Mutations in an antibody Fv designed against a ParE-like toxin

The starting design is an antibody Fv modelled on a ParE-like toxin domain-containing protein from a bacterial type II toxin-antitoxin system. Its light chain covers the target's N-terminus and neighbouring helices, while its heavy chain meets an acidic loop. All structures and binding effects described here are computed from modelled interfaces, not measured.

Target sequence: MRILVTPTFERTVKKLHRQQKTALDEAVRTIASQPAAGETKVGDLAGVQVYKFRMGNLLCLLACRALDENTLKLLMVGPHENFYRDLKRLDG

Starting design: VH: QVQLQQPGAELVKPGASVKLSCKASGYTLTKYSINWVKQRPGQGLEWIGNISRKNGNTNYNERFKSKATLTVDTSSSTAYMQLSSLTSDDSAVYYCARQKFLKGKYAYWGQGTLVTVSA VL: EIVMTQAAPSVPVTPGESVSISCRSSKSDPGRYSEFGYYWFLQRPGQSPQLLIYRLSDRKSGVPDRFSGSGSGTAFTLRISRVEAEDVGVYYCLQSRDYPYTFGAGTKLELK

The two are predicted to dock like this:
Amino acid sequence: MRILVTPTFERTVKKLHRQQKTALDEAVRTIASQPAAGETKVGDLAGVQVYKFRMGNLLCLLACRALDENTLKLLMVGPHENFYRDLKRLDG
Amino acid sequence: QVQLQQPGAELVKPGASVKLSCKASGYTLTKYSINWVKQRPGQGLEWIGNISRKNGNTNYNERFKSKATLTVDTSSSTAYMQLSSLTSDDSAVYYCARQKFLKGKYAYWGQGTLVTVSA
Amino acid sequence: EIVMTQAAPSVPVTPGESVSISCRSSKSDPGRYSEFGYYWFLQRPGQSPQLLIYRLSDRKSGVPDRFSGSGSGTAFTLRISRVEAEDVGVYYCLQSRDYPYTFGAGTKLELK
Repeated sequence: MRILVTPTFERTVKKLHRQQKTALDEAVRTIASQPAAGETKVGDLAGVQVYKFRMGNLLCLLACRALDENTLKLLMVGPHENFYRDLKRLDG
Repeated sequence: QVQLQQPGAELVKPGASVKLSCKASGYTLTKYSINWVKQRPGQGLEWIGNISRKNGNTNYNERFKSKATLTVDTSSSTAYMQLSSLTSDDSAVYYCARQKFLKGKYAYWGQGTLVTVSA
Repeated sequence: EIVMTQAAPSVPVTPGESVSISCRSSKSDPGRYSEFGYYWFLQRPGQSPQLLIYRLSDRKSGVPDRFSGSGSGTAFTLRISRVEAEDVGVYYCLQSRDYPYTFGAGTKLELK
């Protein structure tokens, strides 16, 4: 499988501590193997999937887009607050 | 349990075309991509391309772009590869393979079709 | 195009021994989550290829735990502990990081 990342996703991941990166990597493994685990969005975010996971005590969202059956683009990761506003600005 | 059915052999003349079939069966996998792989006798594996059974979108290895045409028939759960302008270099086994949803890529392979291009 | 190199064309082995099969990618900066693009296949004599390892180190369901994949950067290894007669065949690595997908040339595991 091809995994692509946005510059926004990459910048966020570079700021994470090791334990936070481990939680994120598990979330990525889950959504890559089970696309139905994510909630499919509509409207301005049509075609985006959002997966909820915990990073320590923090509830986080992982946004991605399946470009084809073998390619997953990771768009953004972060806490729920302001996530959809920021995602709409990123992915249009 | 065979999930992808391919004819065992095709004997064809140089310059002709052949259309190879890959029929999917099973209740869970009819909408996933089919990959095609070439193996010449005694040689390794070479990826030709893939086709989405969901929407017909294709990706080709540039080396095969003028040789192979991938299509799908969703009503019969069959993927096809047409090979054109056949030469002796096209004599090979051609496999179809599909991605299993839950456990890795290329989880199922057909048994392959031996194409023999005879002068 | 990414070239996958399996330097050893064959490896002789005695049943019960452990062996390692190597594969190298020509891509020098693999990026984040690059492990998702690496696979190992076995082709037994007269059979179609079968998946052993995906995501660099994950075993396909039903593959014995004596098969393990590892590696980082551009160097990858398939290890087979306690080799059995049924393990004979040709082992291929595959990359799906970039189109076109490319296989290594294969490494034949042979019984002594």

Binder residues carry H: (heavy chain) or L: (light chain), target residues have no prefix, and numbering is sequential along each chain.

In CDR-L1, L:Tyr33 rests against Ile3, Phe9, Val28 and Leu74 and hydrogen-bonds to Asp25. L:Phe36 covers Met1, Ile3, Val28, Arg29 and Ala32. Salt bridges join L:Arg32 to Glu10 and L:Asp58 to Arg29, while L:Phe36, L:Tyr39 and L:Ser96 hydrogen-bond to the Met1 backbone. H:Ser33 and H:Ser52 hydrogen-bond to Glu69 in the acidic loop.

Round 1 introduces L:Arg32→Phe, L:Asp98→Glu and L:Tyr99→Lys, and the predicted complex appears far less stable than the starting one. No reliable pose emerges, so the new contacts are unknown. Phenylalanine cannot keep the Glu10 salt bridge, and lysine puts a positive charge where tyrosine lay against Arg2; either could contribute. The starting design remains the current lead.

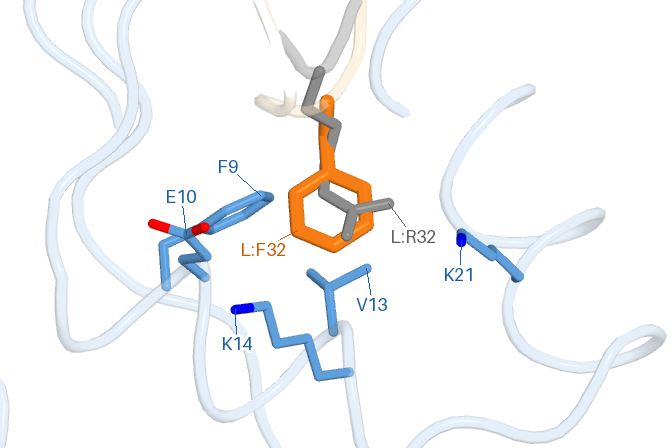
L:Arg32→Phe near Glu10, Val13 and Lys14, with the old side chain gray, the new one orange and target residues blue. Throughout, dashed lines are the polar contacts of just the one model drawn; a bond that most other predictions lack is treated as absent in the text.

Round 2 combines H:Phe101→Ser, H:Lys105→Leu and L:Gly37→Ala, which seem to help predicted binding. L:Ala37 gains a main-chain hydrogen bond with Met1, which glycine only grazed, perhaps because alanine restrains CDR-L1. In CDR-H3, H:Ser101 gives up the ring's packing on Pro35, and neither residue at H:105 makes a lasting contact. H:Ser33 loses its backbone bond to Glu69, and L:Tyr99 its packing on Arg2. The credit cannot be divided, and all three mutations are carried forward.

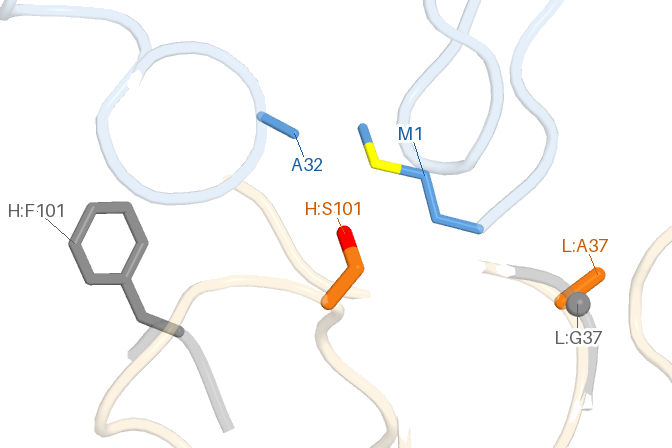
H:Phe101→Ser and L:Gly37→Ala near Met1 and Ala32, with the old binder superimposed on the new pose.

Round 3 tests H:Tyr32→Ile, H:Ser101→Leu and L:Asp98→Tyr; in a word, the prediction is neutral. H:Leu101 settles against Met1 and L:Arg97 bonds to the Ile3 backbone, but these additions bring no evident benefit. The other two positions were marginal to the interface and remain so. None of the mutations is kept.

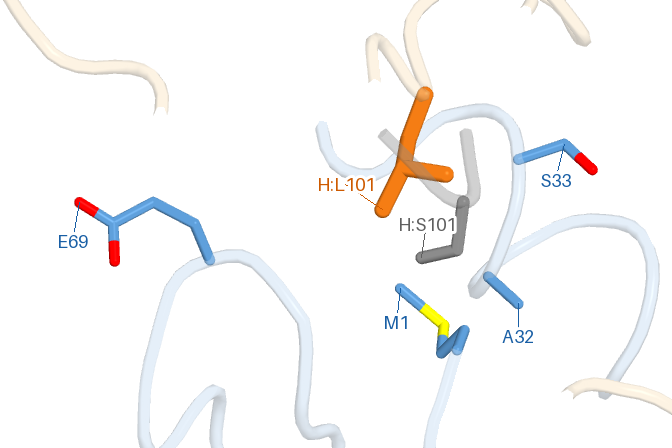
H:Ser101→Leu near Met1, Ala32, Ser33 and Glu69, with the old binder superimposed on the new pose.

Round 4 makes H:Lys54→Arg, H:Leu102→Arg and L:Lys60→Ala, and the computed verdict is roughly neutral for binding. H:Arg102 abandons leucine's packing on Ala32 and Ser33, possibly offset by backbone hydrogen bonds regained from H:Ser33 to Glu69 and from L:Arg97 to Arg2. The other mutated sites have little or no target contact. The current lead stands.

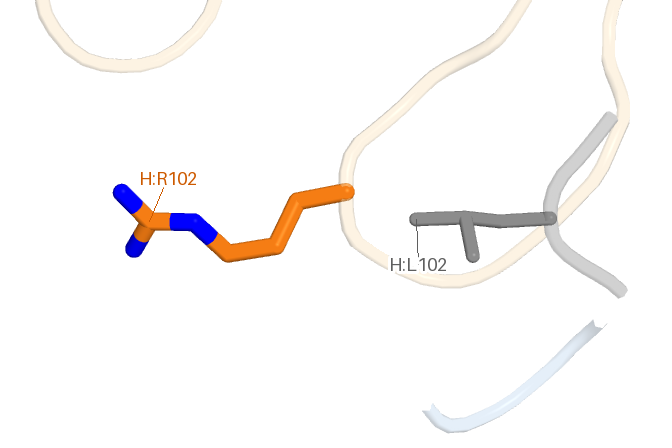
H:Leu102→Arg, with the old binder superimposed on the new pose and no target residue near enough to draw.

In round 5, judged against the current lead, L:Ser96→Thr confers improved predicted binding. This CDR-L3 residue keeps its hydrogen bond to the Met1 backbone and loses a backbone bond to Asn70, so the contacts do not explain the gain. Threonine's branched side chain may hold the hydroxyl in place more firmly. The mutation joins the current lead.

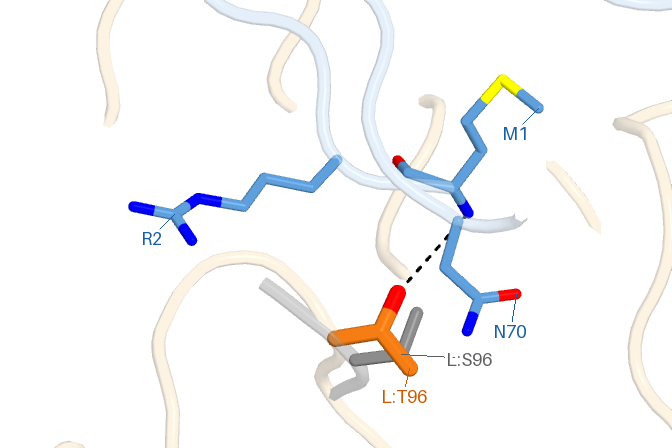
L:Ser96→Thr beside Met1, Arg2 and Asn70.

Carrying H:Asn55→Thr, L:Phe36→Trp and L:Arg97→Gln, the modelled complex of round 6 appears far less stable than the current lead's. Tryptophan keeps the Met1 main-chain bond and most of the packing, but loses Ala32. L:Gln97 adds a backbone bond to Arg2, and H:55 stays off the target. The larger ring is a plausible cause, although this round does not isolate it, and the set is dropped.

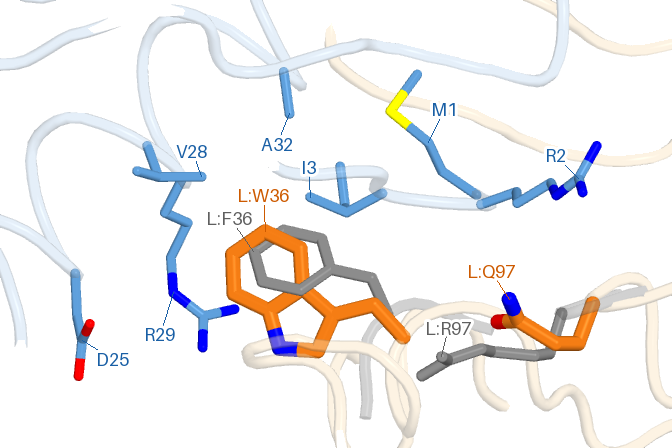
L:Phe36→Trp and L:Arg97→Gln with Met1, Arg2, Val28, Arg29 and Ala32.

Round 7 pairs H:Ser33→Thr with L:Phe36→Trp, which seems to hurt predicted binding badly. H:Thr33 keeps a hydrogen bond to Glu69 and also engages Asn70. However, L:Trp36 again misses Ala32, and hydrogen bonds to Met1 disappear at L:36, L:Ala37 and L:Thr96. L:Arg32 also switches its salt bridge from Glu10 to Asp25. Neither mutation is kept.

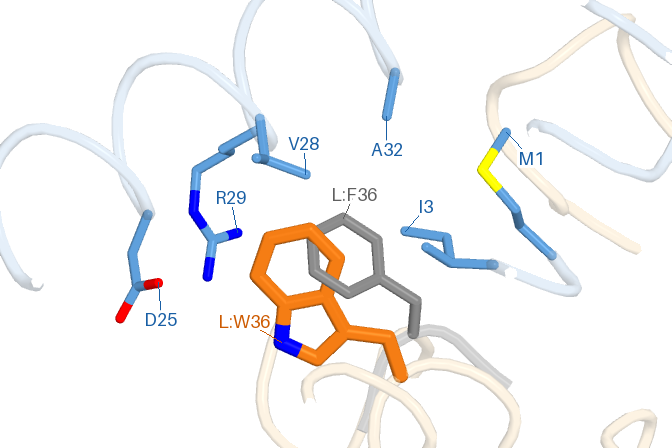
L:Phe36→Trp among Met1, Ile3, Asp25, Val28, Arg29 and Ala32.

Round 8 tests L:Phe36→Trp alone, and the prediction is, in short, much worse. The residue retains Val28 and Arg29 but loses Ile3, Ala32 and its Met1 bond. L:Thr96 also releases Met1, and L:Arg32 again moves to Asp25. Tryptophan is thus sufficient for a large loss, probably because the indole is too bulky for this site and displaces the surrounding loop. Phenylalanine stays.

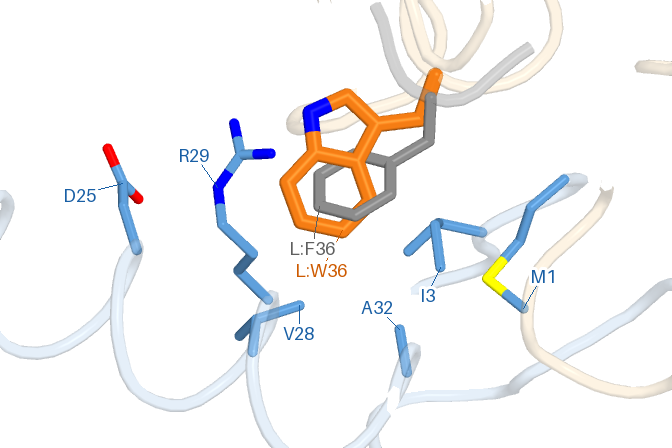
L:Phe36→Trp with Met1, Ile3, Val28, Arg29 and Ala32.

Round 9 makes H:Ser101→Phe, H:Lys103→Tyr and L:Asp58→Gln, and the computed verdict is strongly destabilizing. In the current lead, H:Ser101 hydrogen-bonds to the backbone of target Ser33; phenylalanine trades this for packing on Pro35, Ala66 and Glu69. H:Tyr103 lies against Ser33 as lysine did, while uncharged L:Gln58 forfeits the Arg29 salt bridge. The lost polar contacts may outweigh the added packing, and the set is discarded.

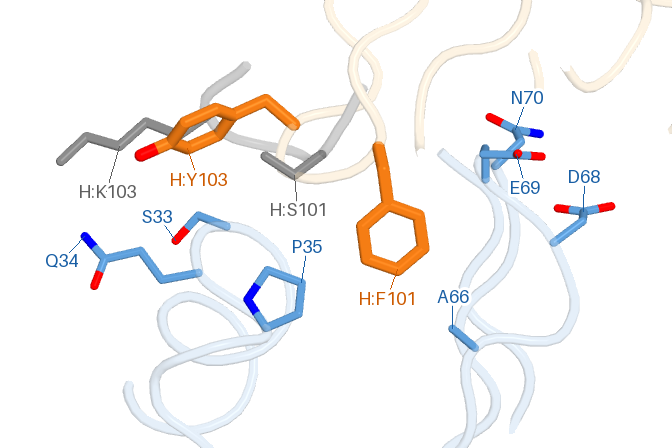
H:Ser101→Phe and H:Lys103→Tyr near Ser33, Pro35, Ala66 and Glu69.

In round 10, H:Lys103→Gly with L:Phe36→Trp confers greatly diminished predicted binding relative to the current lead. Glycine gives up the Ser33 packing and only brushes Met1 and Ala32. Tryptophan again loses Ala32, and L:Arg32 leaves Glu10 for Asp25. Since tryptophan alone is so costly, the result says little about glycine. Neither is carried forward.

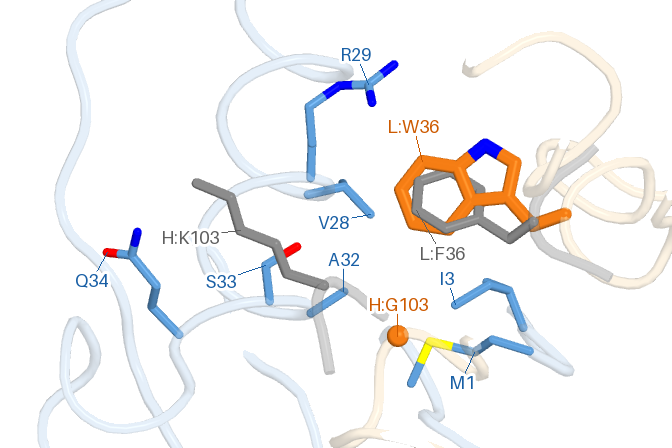
L:Phe36→Trp and H:Lys103→Gly near Met1, Val28, Ala32 and Ser33.

With only H:Ser33→Thr, the modelled complex of round 11 appears less stable than the current lead's. This CDR-H1 position keeps its hydrogen bond to Glu69, and the new feature is a close approach of like charges, L:Arg97 and Arg2. The local contacts do not explain the loss, though the extra methyl group may subtly shift the pose. Serine stays.

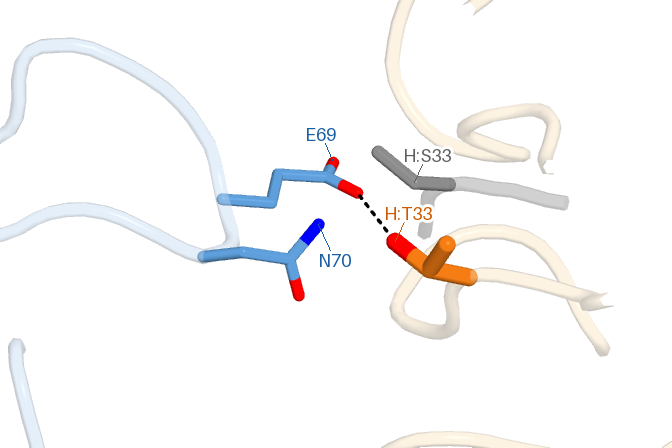
H:Ser33→Thr beside Glu69 and Asn70.

Round 12 introduces H:Asn50→Arg and H:Ser52→Thr in CDR-H2, and the pair seems to hurt predicted binding. Arginine forms a salt bridge with Asp68 from a previously idle position, but threonine loses serine's hydrogen bond to Glu69. The new ion pair apparently does not repay that loss or the cost of accommodating larger side chains. The current lead is unchanged.

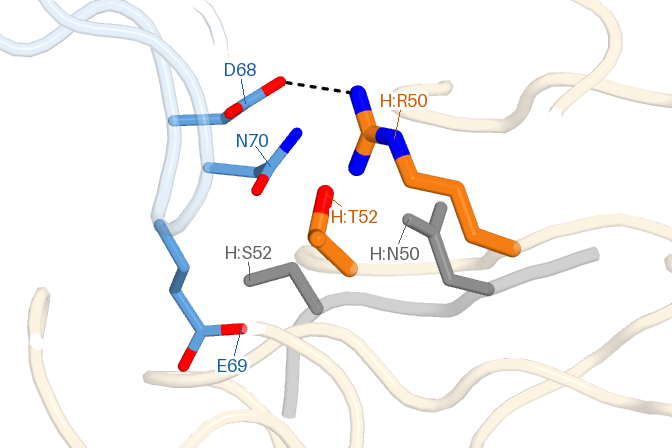
H:Asn50→Arg and H:Ser52→Thr beside Asp68, Glu69 and Asn70.

Round 13 tests H:Ser52→Lys and L:Asp58→Tyr, best summed up as far worse in the prediction. The pose is too uncertain to assign contacts. The mutations replace a hydrogen-bond partner of Glu69 and the salt-bridge partner of Arg29, and offering a positive charge to the acidic loop does not rescue the pair. Both are dropped.

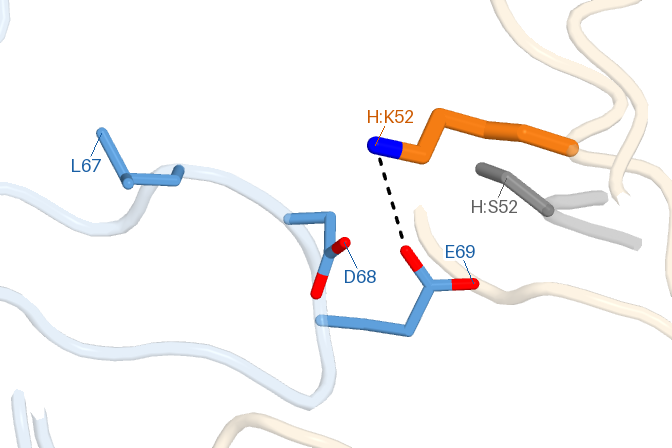
H:Ser52→Lys near Leu67, Asp68 and Glu69.

Round 14 makes H:Ser33→Val, H:Ser52→Asp and H:Asn59→Ser, with a computed verdict of strongly destabilizing. Again there is no dependable pose. Both original serines bonded to Glu69: valine lacks their hydroxyl, and aspartate would be expected to repel the glutamate. H:Asn59 had no persistent contact to lose. The current lead stands.

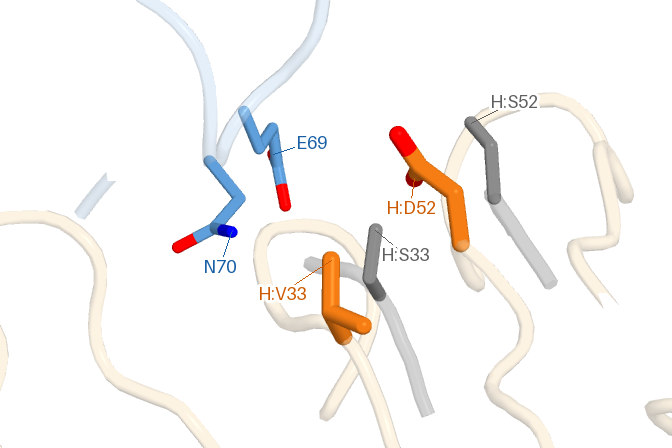
H:Ser33→Val and H:Ser52→Asp near Glu69 and Asn70.

In round 15, H:Lys100→Pro with H:Lys103→Gly confers improved predicted binding over the current lead. H:Gly103 replaces lysine's packing on Ser33 with a main-chain hydrogen bond to Ala32. H:Pro100, like the lysine before it, hardly meets the target. Between them, H:Leu102 gains packing on Met1 and Ala66 and a main-chain bond with Glu69. Proline's rigidity and glycine's conformational freedom may together let CDR-H3 seat more closely. Both are carried forward.

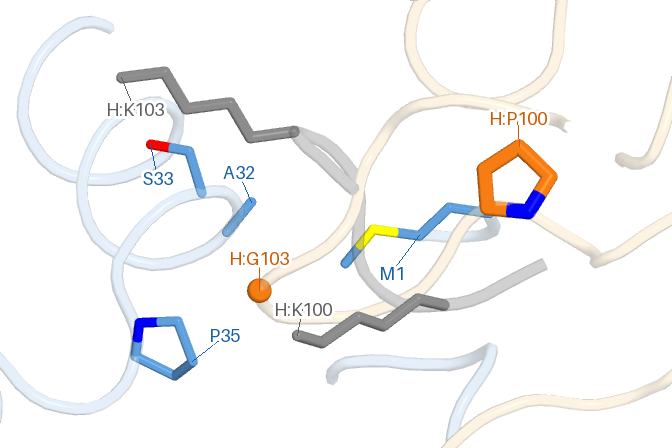
H:Lys100→Pro and H:Lys103→Gly near Met1, Ala32, Ser33 and Pro35, with the old binder superimposed on the new pose.

Round 16 places L:Phe36→Trp on this new lead, and the modelled complex appears less stable. Tryptophan gains a main-chain bond with Met1 but loses phenylalanine's packing on Met1 and Ala32. Among other shifts, L:Arg32 exchanges Glu10 for Asp25, H:Ser52 releases Glu69 and H:Ser33 releases Asn70. The disturbance seems to reach the heavy chain, and the mutation is not kept.

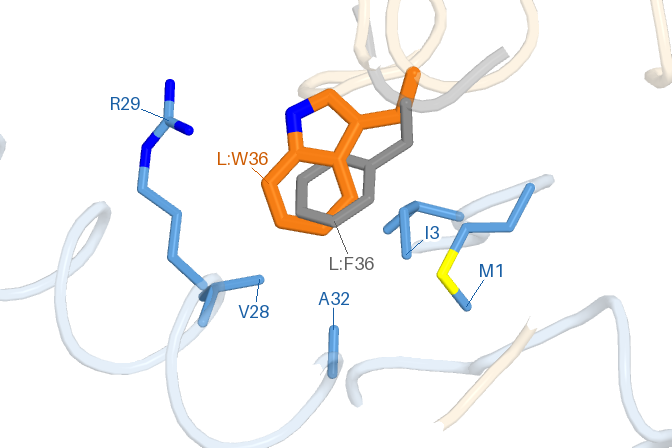
L:Phe36→Trp beside Met1, Ile3, Val28, Arg29 and Ala32.

Round 17 combines H:Lys31→Ser with L:Phe36→Trp, which seems to weaken predicted binding. Position H:31 only skims Glu69 with either side chain. The ring again loses its packing on Met1 and Ala32, and the Glu10 salt bridge breaks, so tryptophan is the likelier cause. The current lead is retained.

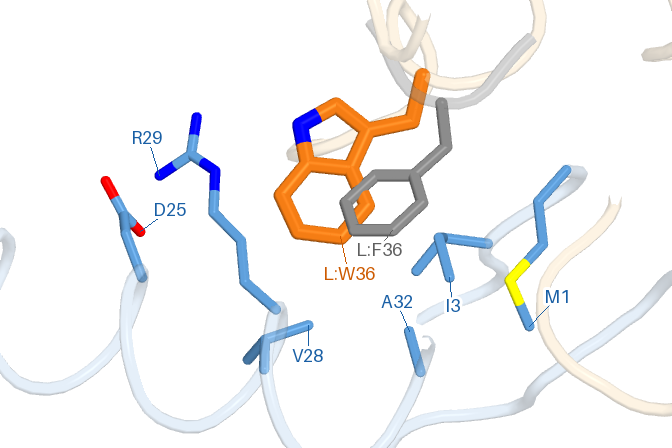
L:Phe36→Trp near Met1, Ile3, Asp25, Val28 and Ala32.

Round 18 tests H:Ser33→Thr, H:Ser101→Phe and H:Gly103→Gln; in a word, the prediction is worse. H:Thr33 adds contact with Glu69 but loses Asn70, and H:Phe101 reaches Pro35. H:Gln103 leans on Ser33 instead of bonding to the Ala32 backbone, H:Leu102 loses its main-chain bond with Glu69, and H:Leu105 leaves Ser33. The larger side chains probably undo the close seating of CDR-H3, although threonine was also unfavorable on its own. None is kept.

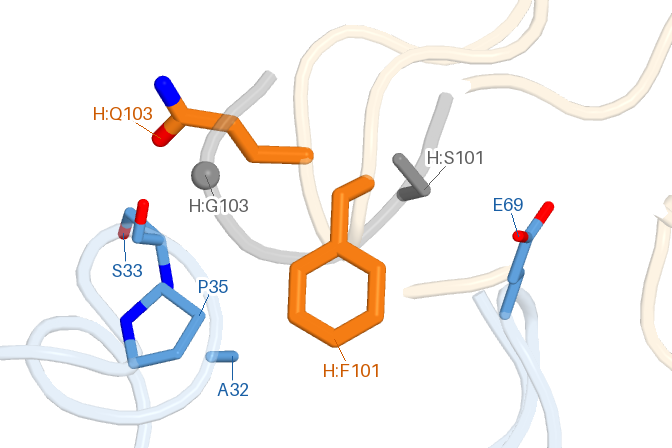
H:Ser101→Phe and H:Gly103→Gln near Ala32, Ser33, Pro35 and Glu69, with the old binder superimposed on the new pose.

The best design overall is the lead from round 15, which has a confidently modelled interface and is predicted to bind far better than the start. It carries H:Lys100→Pro, H:Phe101→Ser, H:Lys103→Gly, H:Lys105→Leu, L:Gly37→Ala and L:Ser96→Thr.

Final design: VH: QVQLQQPGAELVKPGASVKLSCKASGYTLTKYSINWVKQRPGQGLEWIGNISRKNGNTNYNERFKSKATLTVDTSSSTAYMQLSSLTSDDSAVYYCARQPSLGGLYAYWGQGTLVTVSA VL: EIVMTQAAPSVPVTPGESVSISCRSSKSDPGRYSEFAYYWFLQRPGQSPQLLIYRLSDRKSGVPDRFSGSGSGTAFTLRISRVEAEDVGVYYCLQTRDYPYTFGAGTKLELK

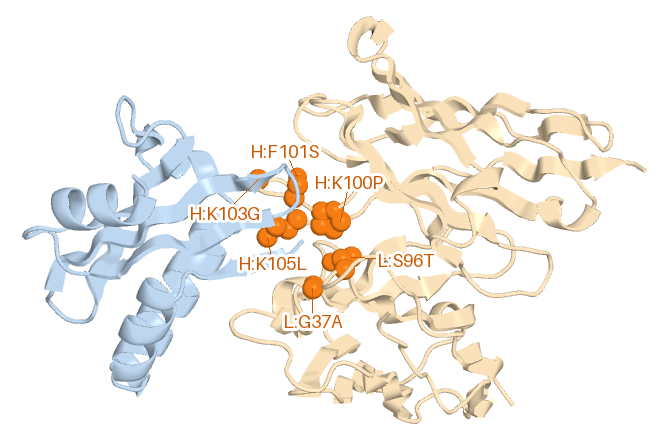
The whole final complex, with the target pale blue, the binder pale orange and side chains that differ from the start as orange spheres.

Against this target, the predictions favor aromatic rings of matched size on the patch around Ile3 and Val28: tyrosine at L:33, which was never varied, and phenylalanine at L:36. They also favor hydrogen bonds to the Met1 backbone from L:Ala37, L:Tyr39 and L:Thr96, the last being the only improvement shown in isolation. Complementary charges flank the patch, with L:Arg32 facing Glu10 and L:Asp58 facing Arg29. Variants replacing either fare far worse, though always alongside other mutations.

On the heavy chain, the predictions favor small hydroxyl side chains at H:33 and H:52 for Glu69. In CDR-H3 they favor proline, serine and glycine around H:Leu102, which lies against Met1, Ala32, Ala66 and Leu72 while the loop's backbone bonds to Ala32 and Glu69. They argue against tryptophan at L:36, against branched or charged replacements for the serines facing Glu69, and against adding bulk at the expense of existing backbone hydrogen bonds or salt bridges.